Engineer: The site on the crossover junction endodeoxyribonuclease RuvC from Alphaproteobacteria mixes greasy side chains with polar groups and exposed backbone. How does a minibinder cover the grease while satisfying the polar atoms it takes away from water?

The target sequence is: MQNVTRIIGIDPGLQRTGWGVIDIMGQNMKFVSSGTISSTVKTSLAFRLRKLYEELTHVVKTWHPEQAAVEEVFVNKDAVATLKLGQARAIALLVPAIEGLPVSEYAPNTIKKSIIGVGHGEKQQIHKMLPILMPGVKFSGSDAADALAIALCHAYHVTSGYYKILMKN

The starting binder, of 77 residues, is: DEEEEEEAREVYWANVYLRRMEEYFRKIAPQISRELAEEIREALRKLRDAKDLESMREWRVEAFRLLVEATDKIEAQ

Computed backbone of the complex, before any changes:
Amino acid sequence: MQNVTRIIGIDPGLQRTGWGVIDIMGQNMKFVSSGTISSTVKTSLAFRLRKLYEELTHVVKTWHPEQAAVEEVFVNKDAVATLKLGQARAIALLVPAIEGLPVSEYAPNTIKKSIIGVGHGEKQQIHKMLPILMPGVKFSGSDAADALAIALCHAYHVTSGYYKILMKN
Amino acid sequence: DEEEEEEAREVYWANVYLRRMEEYFRKIAPQISRELAEEIREALRKLRDAKDLESMREWRVEAFRLLVEATDKIEAQ
């Protein structure tokens, strides 16, 4: 009767890309899986991008999410770091798009506010909130935790239950 | 009206998070001091009973802070 919406959140990075998959059914938020895709600077850029593409594609084909969410990047003063993040981000957008998923993007402050309720606070607080909000959640490292937070932020923005509150008035 | 929609979304999700926090609290309550458990119970009750957005936001943040403190204490044992 109730539909389950499966969401993948992706925290892009060339060295480490986090991913997290959750299910939303009404007010229930359920952890499905999470992980990190890694590559070393000792291999060529082309190989690193291929590895990210192949492994992220495998994640999408394994868990069959219906919607994808990716964190927006901030341009910083380090041009090389900004370029590398952009390259990883392009793969993070491309993979779900190729698989036919709608892809949404969220700014870091938007993600933080959707979970904590205020725009200030530490990322470490978000990671501590995940086990409180999703029983049984498992993540290894901060990249997977950040990806789960991105997925929750997406759930916050696509859930339509709040229309009942609007109609009450 | 975009502001009304965002406020409604905020109320909806505060209630979703309240349910999660209450379930989590029931699980951890036997593992913490009675004093801390009463502080958490009171914060959750105030969040549930909040009548305006400002109160809702304040008690949401306070309930979360207390639950993180409780979790940290359990992990330190």
């Amino acid at each position: 009767m109730q539909n389950v919406t499966r969401i993948i959140g992706i925290d892009p990075g060339l060295q480490r890309t986090g991913w997290g998959v959750i299910d939303i059914m009404g007010q229930n938020m359920k952890f499905v899986s999470s992980g990190t895709i890694s590559s070393t600077v000792k291999t060529s850029l082309a190989f690193r991008l291929r590895k990210l593409y192949e492994e992220l594609t495998h994640v999408v084909k394994t868990w069959h999410p219906e919607q994808a969410a990716v964190e927006e990047v901030f341009v910083n003063k380090d041009a090389v770091a900004t370029l590398k993040l952009g390259q990883a981000r392009a793969i993070a957008l491309l993979v779900p798009a190729i698989e036919g998923l709608p892809v949404s993007e969220y700014a870091p402050n938007t993600i933080k506010k959707s979970i904590i309720g205020v725009g200030h606070g530490e990322k470490q607080q978000i990671h501590k909130m995940l086990p409180i909000l999703m029983p049984g959640v498992k993540f290894s490292g901060s990249d997977a935790a950040d990806a789960l937070a991105i997925a929750l932020c997406h759930a916050y923005h696509v859930t339509s239950g709040y229309y009942k509150i609007l109609m009450k008035n | 009206d975009e502001e009304e929609e965002e406020e409604a979304r905020e109320v909806y999700w505060a209630n979703v998070y309240l349910r999660r926090m209450e379930e989590y609290f029931r699980k951890i309550a036997p593992q913490i001091s009675r004093e801390l458990a009463e502080e958490i119970r009171e914060a959750l009750r105030k969040l549930r009973d909040a009548k305006d957005l400002e109160s809702m936001r304040e008690w949401r943040v306070e309930a979360f802070r207390l639950l993180v403190e409780a979790t940290d204490k359990i992990e330190a044992q």

Analyst: Every structure and binding effect here is predicted, and none is measured. The binder meets the target with its first and third helices.

Engineer: Take V11I, Y12G and W13Y in helix 1. Binder Val11 rests on target Ile165, and Tyr12 on target Gln27, Thr159, Gly161 and Tyr162. Trp13 meets target Met29, Ala155, Tyr156 and Thr159, hydrogen bonding to the Tyr156 backbone.

Analyst: Predicted binding is greatly reduced. Ile11 and Gly12 only graze the target, while Tyr13 lies against target Ser114 and Tyr156 without that bond. Lost packing is the likely cause, though no replacement is isolated.

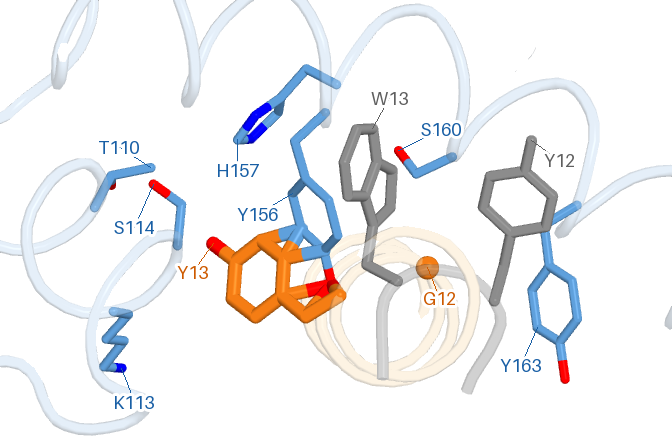
W13Y and Y12G near target Ser114, Tyr156 and Ser160, with old side chains gray, new ones orange and target residues blue. Dashes in these pictures mark polar contacts in a single prediction; the text counts only contacts that most of the models share.

Engineer: What about Y12S, Y17V and R60I? Besides Tyr12, this replaces binder Tyr17, which touches target Met29, Ile115 and Leu133, and Arg60 in helix 3. Both of these hydrogen bond to the target's Ser114 backbone.

Analyst: The variant is far inferior by the score, so the start remains the incumbent. It cannot be placed reliably on the target, perhaps because shrinking three side chains removes too much packing and hydrogen bonding.

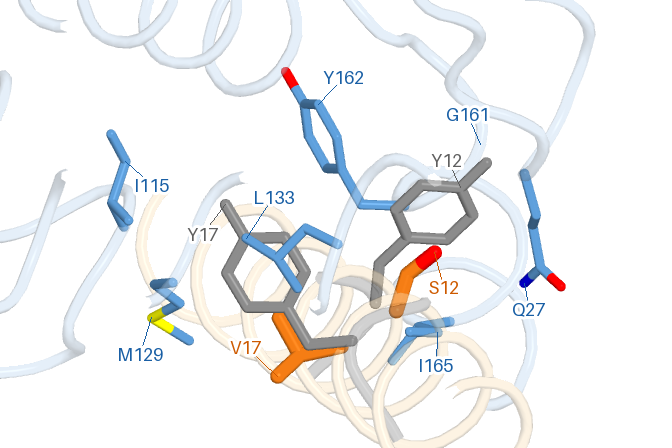
Y12S and Y17V laid onto the earlier pose, near target Gln27, Leu133 and Tyr162.

Engineer: And Y12I, F64L and R65F? Tyr12 changes again, and in helix 3, Phe64 touches target Met129 while Arg65 has no steady partner.

Analyst: Predicted binding is improved, and all three replacements carry forward. Ile12 keeps target Gln27 and Thr159. Leu64 reaches target Met129, Ile132 and Leu133, and Phe65 covers target Ile116, Gln125 and Met129. Broader burial of this largely nonpolar patch probably helps, but the credit belongs to the set.

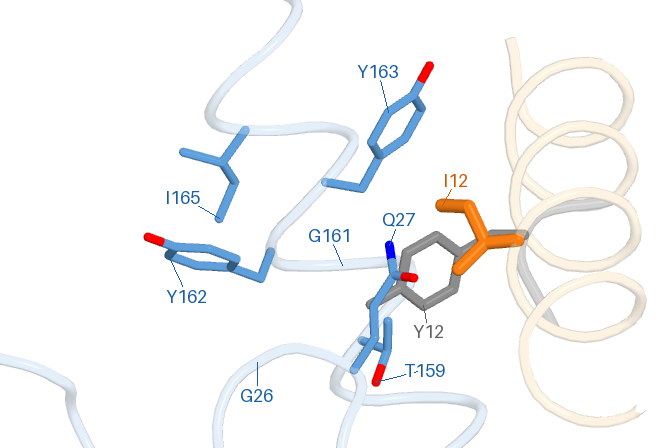
Y12I beside target Gln27, Thr159 and Tyr162.

Engineer: Binder Arg20, in helix 1, lies against target Leu133 and Pro135. What does R20Y do?

Analyst: It is computed to be favorable and joins the incumbent. Tyr20 keeps both partners, adds packing against target Met29 and hydrogen bonds to that residue's backbone. A ring plausibly suits these nonpolar neighbors better than a charge, with the hydroxyl available for the backbone. Elsewhere, binder Met21 gains target Leu133, while binder Tyr17 loses its backbone bond.

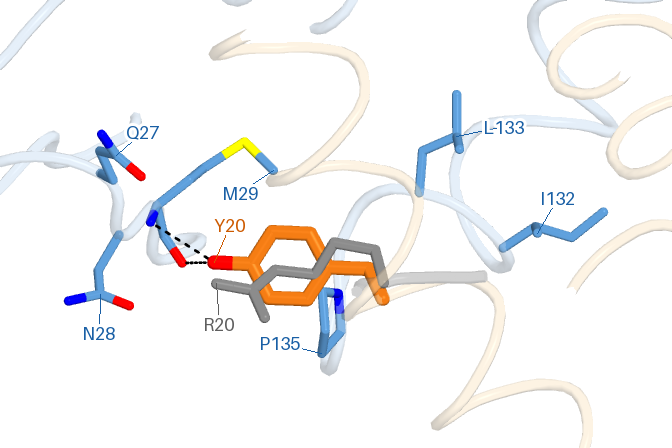
R20Y among target Met29, Leu133 and Pro135.

Engineer: Consider W13F, E39R and R60T. Binder Trp13 now sits on target Ala155, Tyr156 and Thr159, hydrogen bonding to Thr159. Arg60 bonds to the backbone of target Ser114 and Ile115, and Glu39 in helix 2 has no lasting contact.

Analyst: Predicted binding is sharply reduced, with no dependable pose to inspect. Losing the hydrogen bonds at positions 13 and 60 is one possible cause.

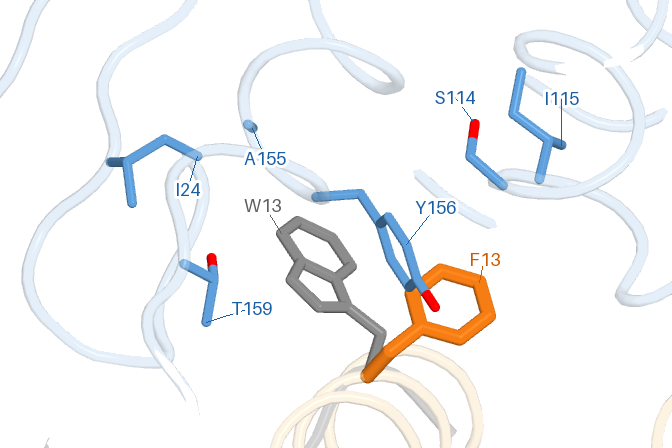
W13F superimposed on the earlier pose, near target Ala155, Tyr156 and Thr159.

Engineer: Suppose W13F and R60T come with V16I instead. Binder Val16 touches target Gln27.

Analyst: That is computed to be strongly unfavorable, and the binder shifts. Ile16 still meets Gln27, and Phe13 packs without a hydrogen bond. Thr60 loses steady contact, presumably being too short to reach the target backbone.

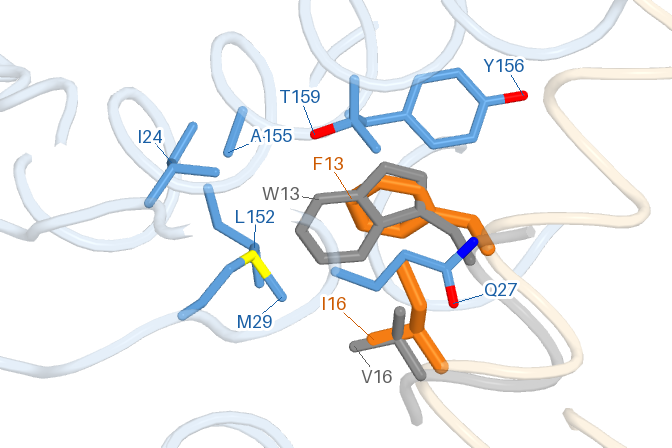
W13F and V16I with target Gln27, Met29 and Tyr156.

Engineer: What of W13F alone, at that same patch around target Tyr156?

Analyst: It is far inferior by the score. Phe13 keeps the packing partners and adds target Met29, but cannot hydrogen bond to Thr159. Binder Glu5 also loses target Gly161. This replacement suffices for a large loss, suggesting that the indole's size, its NH donor or both matter.

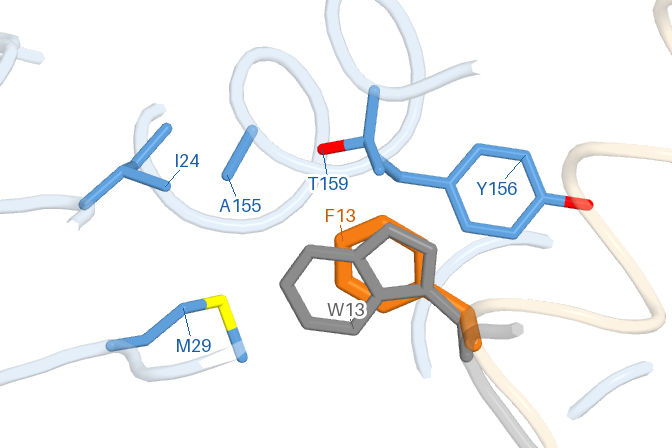
W13F against target Met29, Ala155, Tyr156 and Thr159.

Engineer: Now combine R9A with W13F and R60T. Binder Arg9 lies along target Tyr156 and His157, bonding to the backbone of Tyr156 and Thr159.

Analyst: Predicted binding is heavily reduced, and the placement is uncertain. Since W13F is so costly alone, this says little about Arg9 itself.

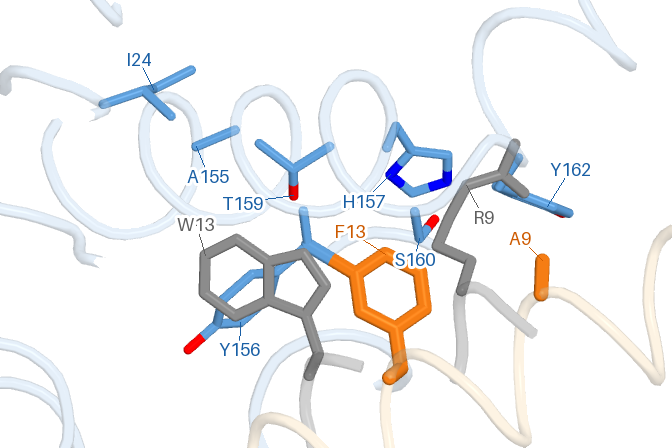
W13F and R9A near target Tyr156, His157 and Thr159.

Engineer: How about R9H, Y20F and D72Y? Binder Arg9 and Tyr20 both bond to target backbone, and Asp72 in helix 3 forms a salt bridge with target Lys128.

Analyst: The combination is computed to be highly unfavorable, and no trustworthy pose emerges. Histidine has less reach, phenylalanine lacks the hydroxyl and tyrosine lacks the charge, so several polar links may fail together.

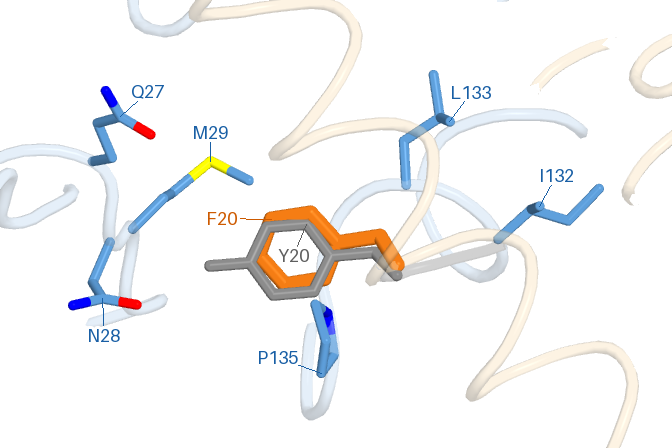
Y20F overlaid on the earlier pose, beside target Met29, Leu133 and Pro135.

Engineer: In the incumbent, binder Tyr17 leans on target Leu133. What happens with Y17K?

Analyst: Predicted binding is reduced, although Lys17 keeps Leu133, reaches target Tyr156 and bonds to the target's Ser114 backbone. Placing a charge beside nonpolar residues may cost more than that bond repays. Binder Glu5 and Glu6 also lose hydrogen bonds.

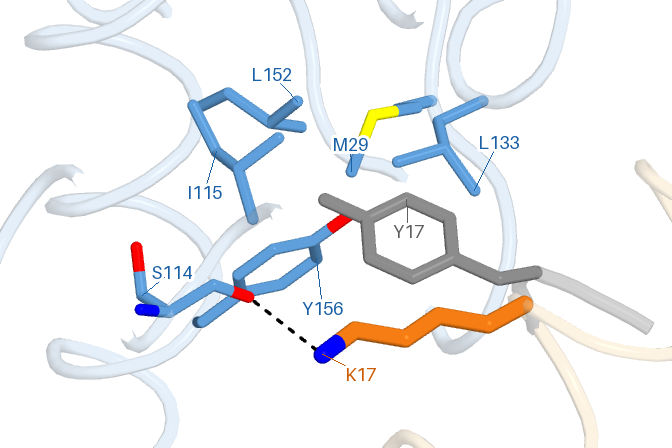
Y17K with target Ser114, Leu133 and Tyr156.

Engineer: Take R9A, W13M and R60T, whose original residues hold the target around Tyr156 and Ser114.

Analyst: By the score, this variant is markedly inferior. The pose moves, Ala9 just brushes target Ser160, Met13 retains only Tyr156, and Thr60 has no stable partner. A flexible nonpolar chain seems a poor substitute for the indole, though the other replacements blur that inference.

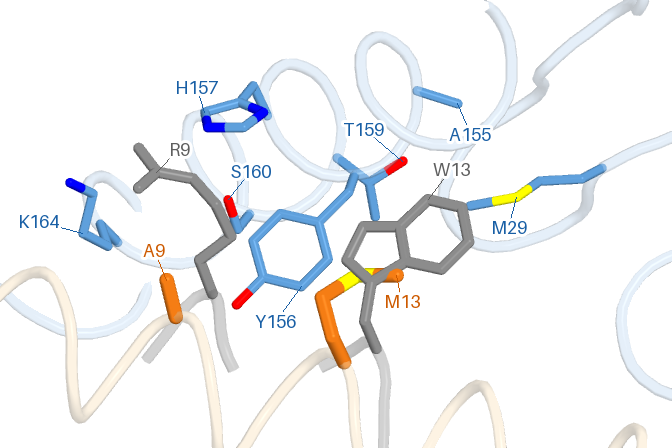
W13M and R9A near target Tyr156, Thr159 and Ser160.

Engineer: Binder Val61, in helix 3, only skims target Ile116 and Val118. What does V61A give?

Analyst: It is computed to be unfavorable. Yet Ala61 settles against both residues and makes a backbone-to-backbone hydrogen bond with Ile116. Meanwhile binder Glu6, Met21 and Tyr24 lose packing against target Tyr156, Leu133 and Pro131, respectively. A closer fit here may come at the expense of helix 1.

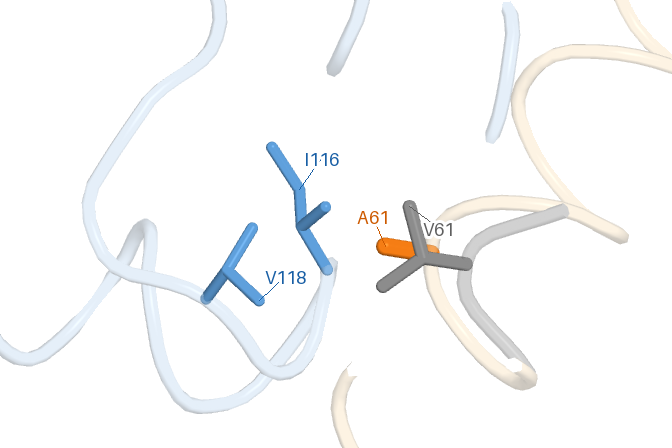
V61A beside target Ile116 and Val118.

Engineer: And R9Q, Y24N and R60Y? Both arginines bond to target backbone, while binder Tyr24 covers target Pro131 and Ile132.

Analyst: Predicted binding is greatly reduced. Without a credible pose, contacts cannot explain the result, though losing two long hydrogen bond donors and an aromatic surface could all contribute.

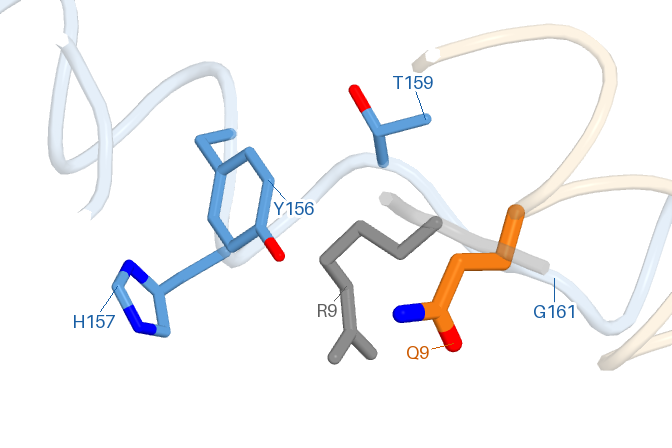
R9Q laid onto the earlier pose, near target Tyr156, His157 and Thr159.

Engineer: E62K reverses a charge in helix 3, where Glu62 has no persistent target contact. How does it fare?

Analyst: Predicted binding is essentially unchanged, and the incumbent keeps Glu62. Lys62 finds no steady partner either, which probably explains the tolerance.

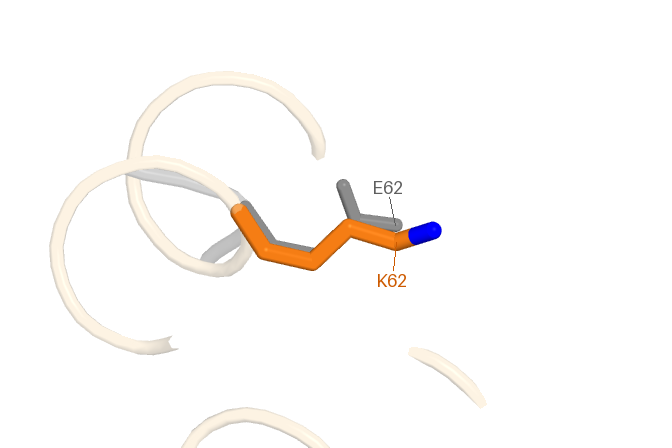
E62K, with no target residue near enough to draw.

Engineer: What about Y17W, T71A and D72W? Binder Tyr17 touches target Leu133, Thr71 grazes target Ile132, and Asp72 pairs with target Lys128.

Analyst: The variant is inferior by the score. Trp17 spreads over target Ser114, Ile115 and Leu133, while Ala71 makes no lasting contact. Trp72 lies against Lys128, whose salt bridge passes to binder Glu75. The contacts do not clearly explain the decline.

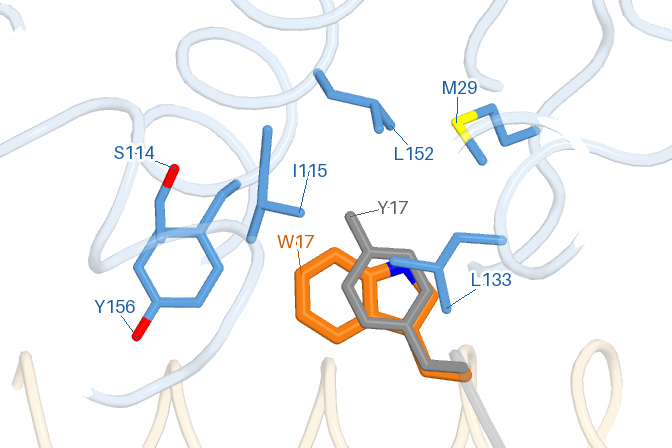
Y17W among target Ser114, Ile115 and Leu133.

Engineer: Consider R9A, W13Q and R60S, again at the residues bonded to target Tyr156, Thr159, Ser114 and Ile115.

Analyst: These are computed to be very unfavorable. Ala9 touches target His157, and Ser60 has no steady contact. Gln13 bonds to the backbone of target Lys113 and meets Ser114 and Tyr156, which apparently cannot make up for the lost indole and arginines.

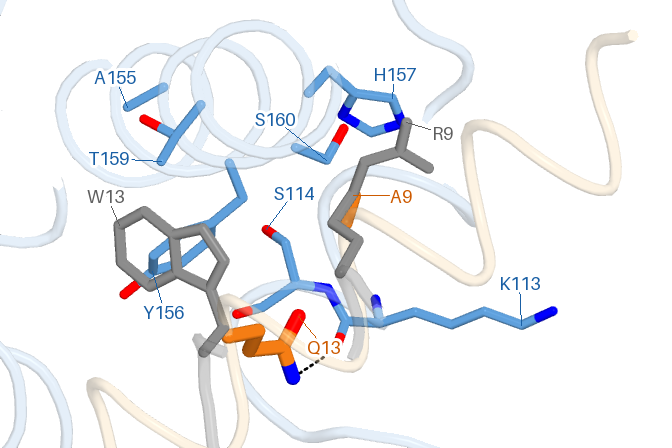
W13Q and R9A with target Lys113, Ser114, Tyr156 and His157.

Engineer: Which design is best overall?

Analyst: The one carrying Y12I, R20Y, F64L and R65F. It is far superior to the start by the score, and its interface is predicted with confidence.

Its sequence is: DEEEEEEAREVIWANVYLRYMEEYFRKIAPQISRELAEEIREALRKLRDAKDLESMREWRVEALFLLVEATDKIEAQ

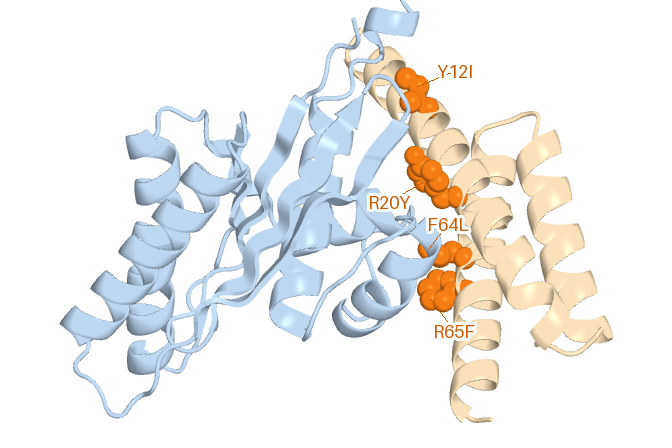
The final complex, with the target pale blue, the binder pale orange and side chains that differ from the start as orange spheres.

Engineer: So what does this target want from a binder?

Analyst: In helix 1, the predictions favor aromatic side chains that both pack and hydrogen bond: Trp13 at target Ala155, Tyr156 and Thr159, and Tyr20 at target Met29, Leu133 and Pro135. Single replacements support both, and also favor tyrosine over lysine at binder position 17 and valine over alanine at 61.

Other preferences rest on grouped replacements and are less certain. The predictions favor nonpolar Leu64 and Phe65 around target Met129, together with Ile12 by target Gln27. They also favor keeping Arg9 and Arg60 as long donors to target backbone, Tyr24 over target Pro131 and Ile132, and Asp72 opposite target Lys128.

They argue against shrinking binder Trp13, putting lysine at position 17 or removing several backbone hydrogen bonds at once. An added local contact can accompany weaker predicted binding, so each replacement is best judged across the whole interface.